The starting design is a 125-residue nanobody, and its target is a SiaC family regulatory phosphoprotein domain-containing protein from Imperialibacter, possibly just one domain of it. The nanobody begins without a well-defined position on the target, so none of its contacts can be trusted. All structures and effects on binding described here are computed, with no laboratory measurement behind them.

Target sequence: MEKVYIQATDYTPFVYFDPSTGLIELKGNSNPANSNSFYQKFIVELDEYVTHESGGLTANLSFHYFNTSSSKCIFNMLKKLHKMQEAGRCVTINWYYLEEDEEMREVGEDFSDILHMNFNFITIAA

Starting nanobody sequence: DVQLVESGGGLVQPGGSLRLSCAASGRTFSRYAMGWFRQAPGKAREFVVAISNDGDTDDAVSLEGRFTISRDNAKNTVYLQINSLRPEDTAVYYCASTRRLLWFAIRNGGYVDYWGQGTLVTVSS

Computed backbone of the complex, before any changes:
Amino acid sequence: MEKVYIQATDYTPFVYFDPSTGLIELKGNSNPANSNSFYQKFIVELDEYVTHESGGLTANLSFHYFNTSSSKCIFNMLKKLHKMQEAGRCVTINWYYLEEDEEMREVGEDFSDILHMNFNFITIAA
Amino acid sequence: DVQLVESGGGLVQPGGSLRLSCAASGRTFSRYAMGWFRQAPGKAREFVVAISNDGDTDDAVSLEGRFTISRDNAKNTVYLQINSLRPEDTAVYYCASTRRLLWFAIRNGGYVDYWGQGTLVTVSS
Repeated sequence: MEKVYIQATDYTPFVYFDPSTGLIELKGNSNPANSNSFYQKFIVELDEYVTHESGGLTANLSFHYFNTSSSKCIFNMLKKLHKMQEAGRCVTINWYYLEEDEEMREVGEDFSDILHMNFNFITIAA
Repeated sequence: DVQLVESGGGLVQPGGSLRLSCAASGRTFSRYAMGWFRQAPGKAREFVVAISNDGDTDDAVSLEGRFTISRDNAKNTVYLQINSLRPEDTAVYYCASTRRLLWFAIRNGGYVDYWGQGTLVTVSS
């Protein structure tokens, strides 16, 4: 397992995964030309962590926007975290959103409902 | 205040093909993901296939690609092409819609905003 670090652009988010501390951070806008290709390295390393380690994981998710193809990639990531949680590992999901962004709050609530996972919903002041 | 009206159902022979249509009224169709479900006599309603507002699709693996969804945003219509029809495909077919970003969750039925009234497809020799 290797650390993943992808710097944000105008169209793609910051992506950080540190397997040594069990930390995921996704931040910014997700509108890549090919969402599967963009997230592939991160998903591969996360799969290896889920399979070969026993530690927990904290995910800090702070999107301003993501398109429908990114939503499937994010959902698949969260499914892996849900499987970790079902296996008794400690999983913490922090969903950050701007106070006035009701749509982003609703998206987080939809993920939480669909996956039957508890999220911490944290506002960011404008 | 969105109405979904299915059409195109009927009696077909095994091995045949059929195209169902779902016409939407009311709100802007292009913002909605659409899906097809079916309910055979005495069975629970089951997911068939869905399409996002921008054309990405999600289908039930057990149907082996025989069911293809498409949409025409200019006509506010979604279509279901059913190929290689089998007797077990006999069911009432329902159109469904959702405005949620997580459109693929429509397969669970819990995120459907609007349902149509259904169109009957009967497959018999």

Residues are numbered sequentially along each chain, without an antibody numbering scheme. Every change is in the nanobody, and each trial is built on and compared with the reference, meaning the best design up to that point.

Trial 1. What happens when D54→N removes a negative charge from CDR2 and R100→I removes a positive charge from CDR3? Neither original residue has a known partner.

Prediction: The pair ranks worse and is dropped. The nanobody still has no settled position, so contacts cannot explain the result, and neither change can be singled out.

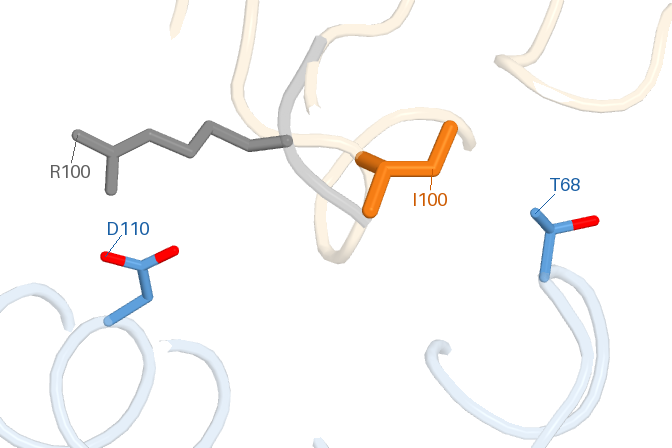
R100→I is shown near target T68 and D110, with the old side chain gray, the new one orange and target residues blue. Throughout, dashed lines are the polar contacts of just the one model drawn; the text follows the consensus of the predictions, so the two can differ.

Trial 2. How does L101→D fare, replacing a hydrophobic CDR3 residue of unknown contacts with a short acid?

Prediction: It scores below the reference. Burying a charge is costly, which could matter here, but the placement remains too uncertain to tell.

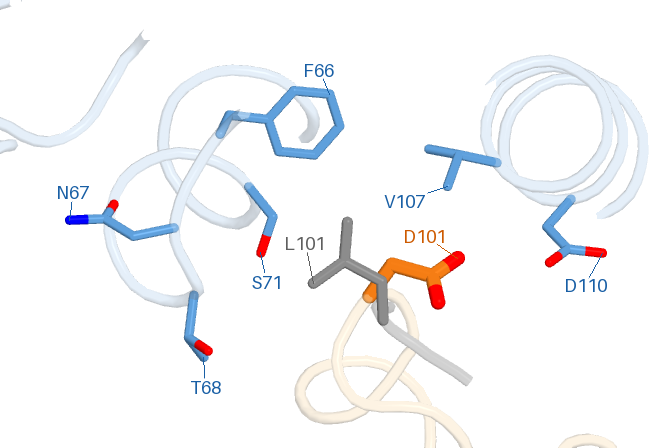
L101→D is shown with target F66, N67, T68, S71, V107 and D110.

Trial 3. What does S52→P do in CDR2, where the serine has no established contact?

Prediction: The change is predicted to weaken binding, and no dependable arrangement emerges. Proline removes both a hydroxyl and a backbone NH and restricts the chain, any of which might disturb the loop.

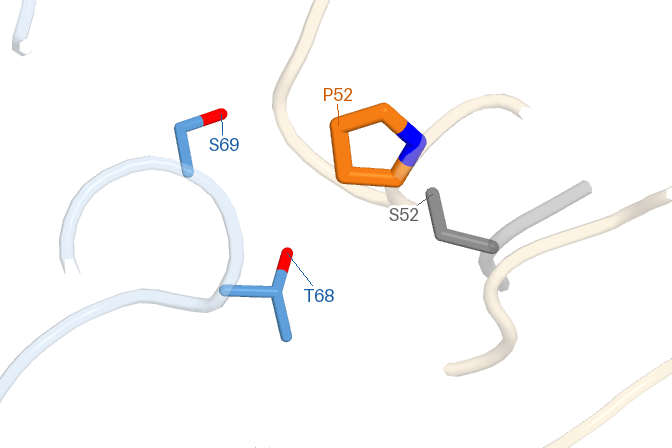
S52→P is shown beside target T68 and S69.

Trial 4. Next door, N53 also has no known partner. What follows from N53→L, which trades its polar amide for a hydrocarbon of similar size?

Prediction: The design ranks about level with the reference, which stays in place. With the complex still undefined, this says little about what the position prefers.

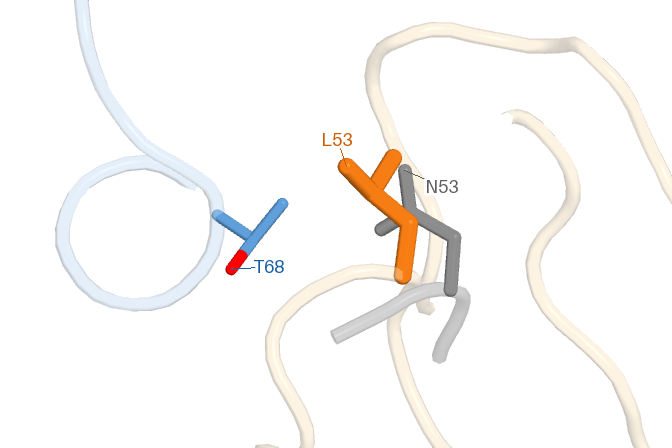
N53→L is shown with target T68.

Trial 5. How do L102→W and Y111→I act together, adding an aromatic side chain at one CDR3 position and removing one at another? The contacts of both old residues are unknown.

Prediction: The predicted effect is negative, and the starting design remains the reference. There is again no reliable interface from which to read a cause.

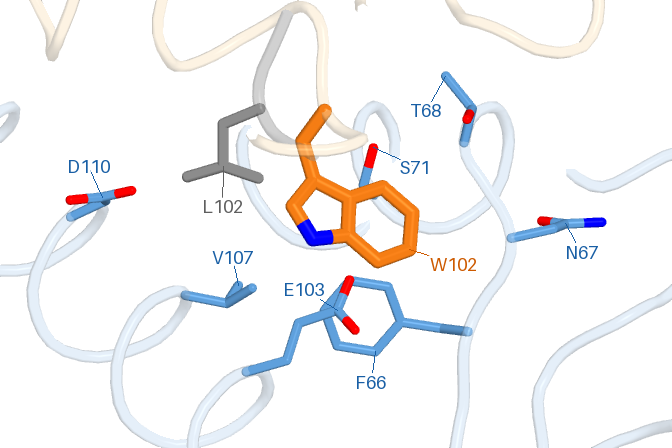
L102→W is shown among target F66, N67, T68, S71, E103, V107 and D110.

Trial 6. What comes of F104→H, which replaces a nonpolar CDR3 ring of uncertain placement with a smaller ring that can hydrogen bond?

Prediction: This design ranks far better and becomes the reference. The nanobody now takes a definite position, with H104 hydrogen bonding to target S71 and resting against S71, K72 and F75. Histidine probably suits this partly polar, partly aromatic patch because it offers both a flat face for packing and nitrogens for a directional bond. Around it, CDR3 lies against helical parts of the target, and CDR2 reaches target T68 and K72.

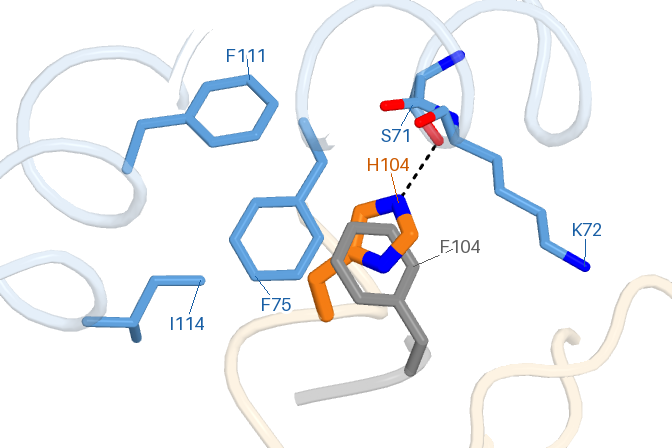
F104→H is shown against target S71, K72, F75, F111 and I114.

Trial 7. H104 bonds to target S71 and touches K72 and F75, while nanobody Y111 bonds to target D113 and lies against D113 and I114. What is the effect of H104→F together with Y111→F?

Prediction: The pair scores far below the reference, and the defined position is lost. Both side chains stay aromatic but can no longer form their hydrogen bonds, a plausible cause. This trial cannot show how much the tyrosine change contributes.

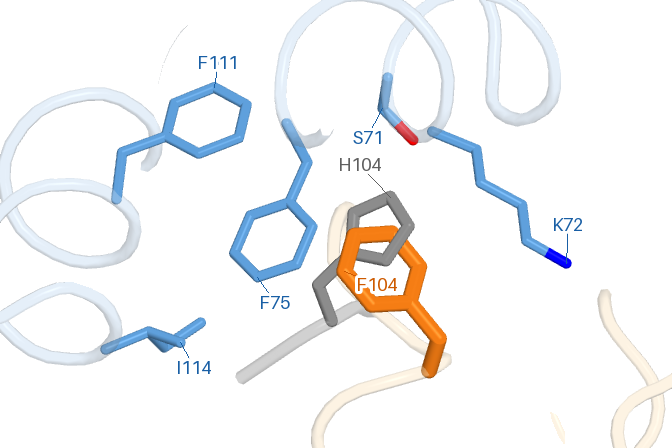
H104→F is shown with target S71, K72, F75, F111 and I114.

Trial 8. Nanobody L101 rests on target E103 and E106, and L102 on target D110 and F111. How does the design respond to L101→I and L102→T?

Prediction: Binding is predicted to weaken greatly, and the nanobody no longer settles on the site. Both replacements branch close to the backbone, and threonine is also shorter and more polar. The loop may lose its shape or its reach toward target F111, though the two changes cannot be separated.

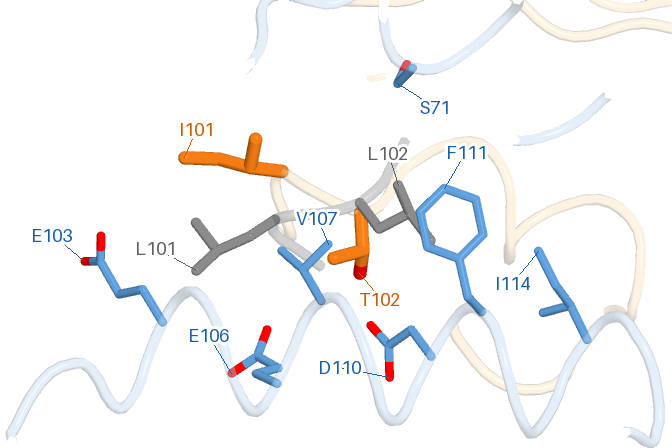
L101→I and L102→T are laid onto the earlier design's pose, with target S71, E103, E106, V107, D110, F111 and I114.

Trial 9. Nanobody R100 forms a salt bridge with target D110 and touches E106, while Y111 meets target D113 and I114. What do R100→K and Y111→D produce?

Prediction: The variant ranks far worse, with no trustworthy placement. Lysine keeps the charge but lacks arginine's broad hydrogen-bonding tip, and the new aspartate would bring a negative charge toward target D113. Either could be unfavorable on this acidic stretch.

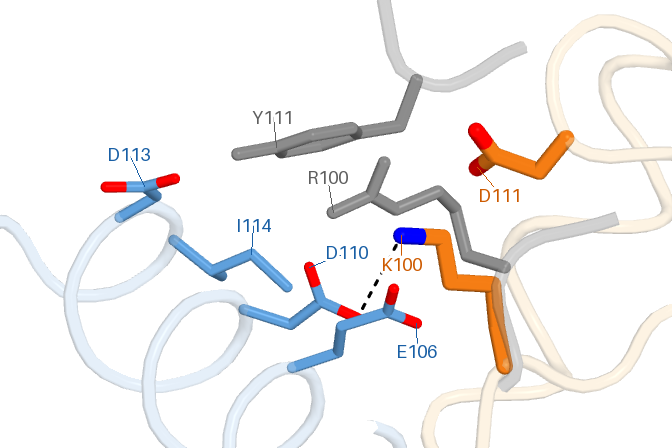
R100→K and Y111→D are shown with target E106, D110, D113 and I114.

Trial 10. In CDR2, D54 hydrogen bonds to and rests on target T68, and the backbone of T57 bonds to target K72. What happens with D54→Y and T57→Y?

Prediction: The predicted effect is strongly negative, and the orientation becomes uncertain. A backbone bond needs no particular side chain, so a likelier explanation is that one or both bulky rings crowd the loop or shift it away from the target.

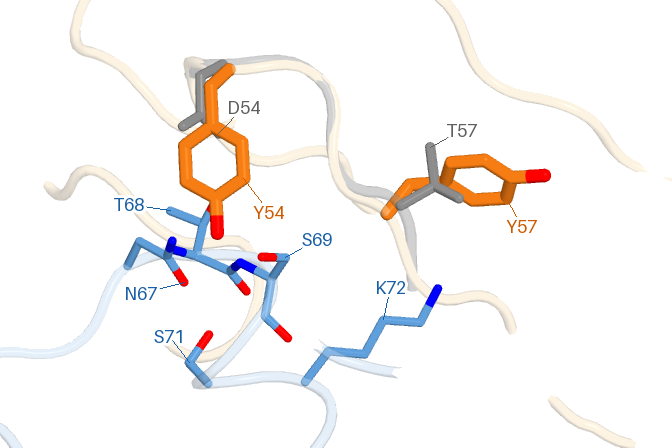
D54→Y and T57→Y are laid onto the earlier design's pose, with target N67, T68, S69, S71 and K72.

Trial 11. Nanobody A105 sits against target D110. What does extending its methyl group through A105→L do?

Prediction: This single change scores far below the reference and leaves the complex undefined. Alanine probably fills a tight space where leucine would push CDR3 away from the helix.

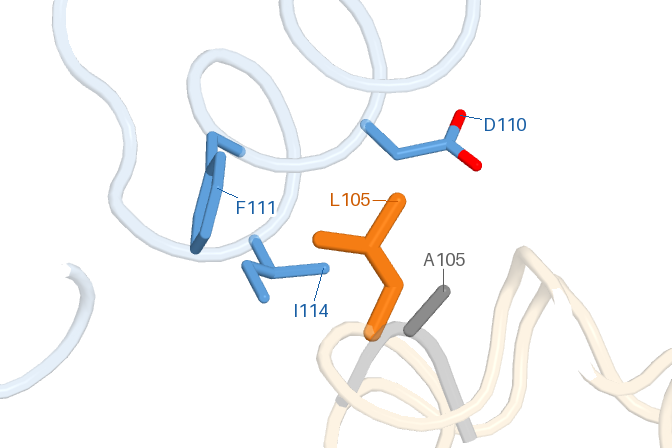
A105→L is laid onto the earlier design's pose, with target D110, F111 and I114.

Trial 12. N108, in CDR3, only grazes target I114. How does the hydrophobic substitution N108→I compare?

Prediction: It is predicted to strengthen binding and is carried forward into a new reference. I108 packs against target D113 and I114, and the likely benefit is a nonpolar side chain covering a nonpolar neighbor that the amide hardly used. The gain comes even though nanobody D56 stops packing against target T68, and Y111 against target D113.

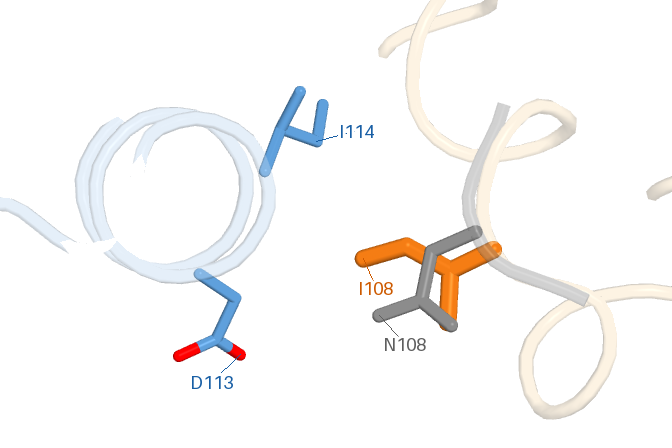
N108→I is shown beside target D113 and I114.

Trial 13. Nanobody D54 hydrogen bonds to target T68, and Y111 to target D113. What results from D54→S with Y111→N?

Prediction: The variant scores about the same, and the reference stands. S54 keeps a bond to T68, while N111 has no lasting contact with the target. Unless the changes offset each other, neither the charge at position 54 nor the tyrosine's bond seems essential in this design.

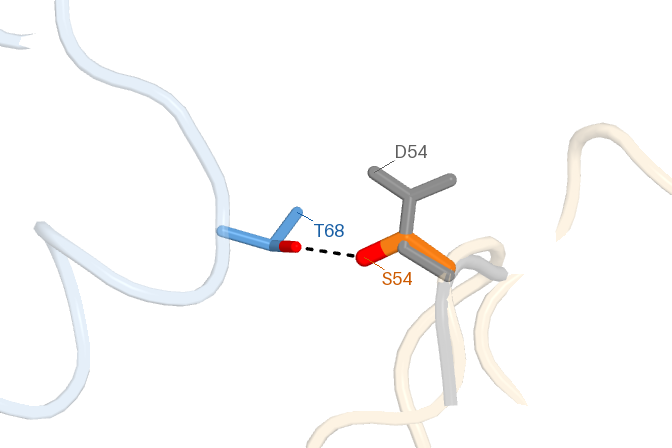
D54→S is shown next to target T68.

Trial 14. D54 bonds to target T68, whereas G109 in CDR3 has no regular partner. How do D54→Q and G109→E perform?

Prediction: The pair ranks better, and both changes enter the reference. Q54 packs against target T68 and bonds to its backbone as well as its side chain, while E109 makes no consistent contact. Elsewhere in the nanobody, S52 gains a bond to target T68, L101 gains a backbone bond to target E106, and Y111 regains packing against target D113 as I108 loses it. Glutamine's extra reach is a plausible reason, but replacing a flexible glycine could also steady CDR3.

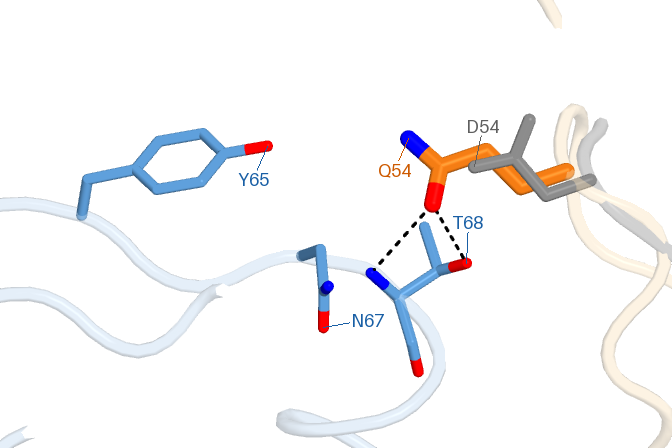
D54→Q is shown with target Y65, N67 and T68.

Trial 15. Nanobody Q54 and W103 both rest on target T68 and bond to its backbone; Q54 also bonds to its side chain, and W103 to target S71. What is the outcome of Q54→E with W103→Y?

Prediction: The predicted effect is positive, and this design becomes the reference. E54 keeps the same kinds of contact as glutamine, while Y103 still lies against T68 but lacks the tryptophan's hydrogen bonds. Nanobody I108 returns to target D113, L102 leaves target V107, and R107 comes near the like-charged target K79. These contacts do not readily explain the gain, and neither change can take the credit alone.

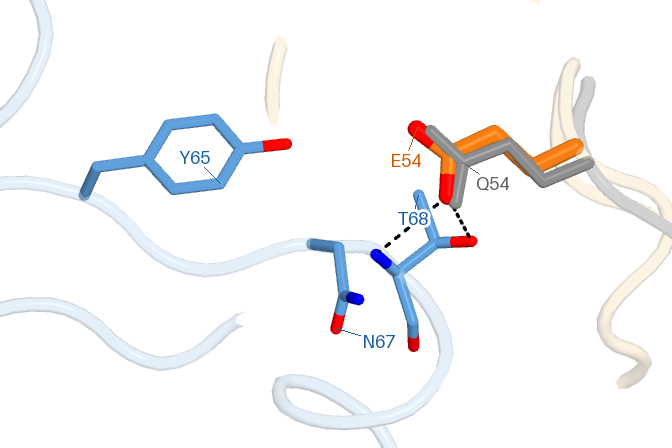
Q54→E is shown with target Y65, N67 and T68.

Trial 16. H104 now bonds to the side chain and backbone of target S71 and packs against S71, K72, F75 and F111. What does H104→F do by itself in this setting?

Prediction: It ranks worse and is dropped, although the nanobody holds a defined position. F104 still touches target S71, K72 and F75 but loses the hydrogen bonds and the contact with F111. The backbone bonds from nanobody T57 to target K72 and from L101 to target E106 also disappear, and R100 shifts its packing from target E106 to D110. A new salt bridge from nanobody D58 to target K72 and packing of L101 on target V107 do not make up the difference. Together with trial 6, this suggests that histidine's polar ring helps align the wider interface.

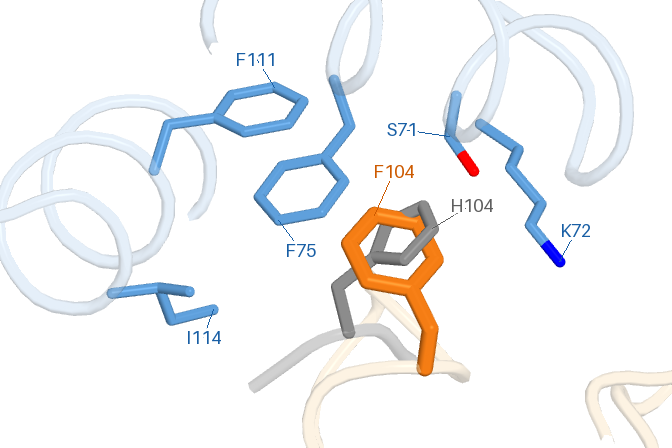
H104→F is shown among target S71, K72, F75, F111 and I114.

The best design overall comes from trial 15 and carries D54→E, W103→Y, F104→H, N108→I and G109→E. It ranks far better than the start, and its interface is predicted with confidence.

Final nanobody sequence: DVQLVESGGGLVQPGGSLRLSCAASGRTFSRYAMGWFRQAPGKAREFVVAISNEGDTDDAVSLEGRFTISRDNAKNTVYLQINSLRPEDTAVYYCASTRRLLYHAIRIEGYVDYWGQGTLVTVSS

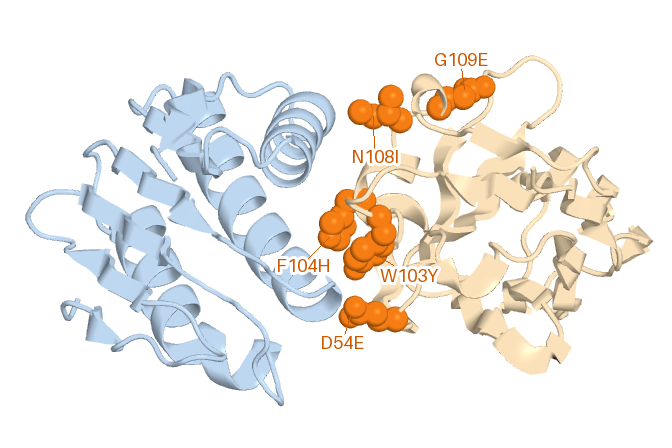
The whole final complex is shown with the target pale blue, the nanobody pale orange and the side chains that differ from the start as orange spheres.

Against this target, the predictions most clearly favor histidine at nanobody position 104, where it can both bond to target S71 and pack against K72, F75 and F111. Single changes also support a small residue at 105, facing target D110, and a hydrophobic isoleucine at 108, facing target I114.

The rest of the modelled CDR3 interface is supported mainly by paired changes. Nanobody R100 supplies a positive charge for target E106 and D110, L101 and L102 lay hydrocarbon along the same helical surface, and Y103 covers target T68. Nanobody Y111 bonds to target D113 but appears more replaceable. In CDR2, the predictions favor polar side chains around target T68 and S69, supplied by S52, E54 and D56, with the T57 backbone holding target K72. Position 54 bonds to T68 as aspartate, serine, glutamine or glutamate, and the longer two also reach its backbone.

The predictions disfavor phenylalanine at 104 and leucine at 105. They also argue against tyrosines at both 54 and 57, isoleucine and threonine in place of the two leucines, and lysine at 100 combined with aspartate at 111.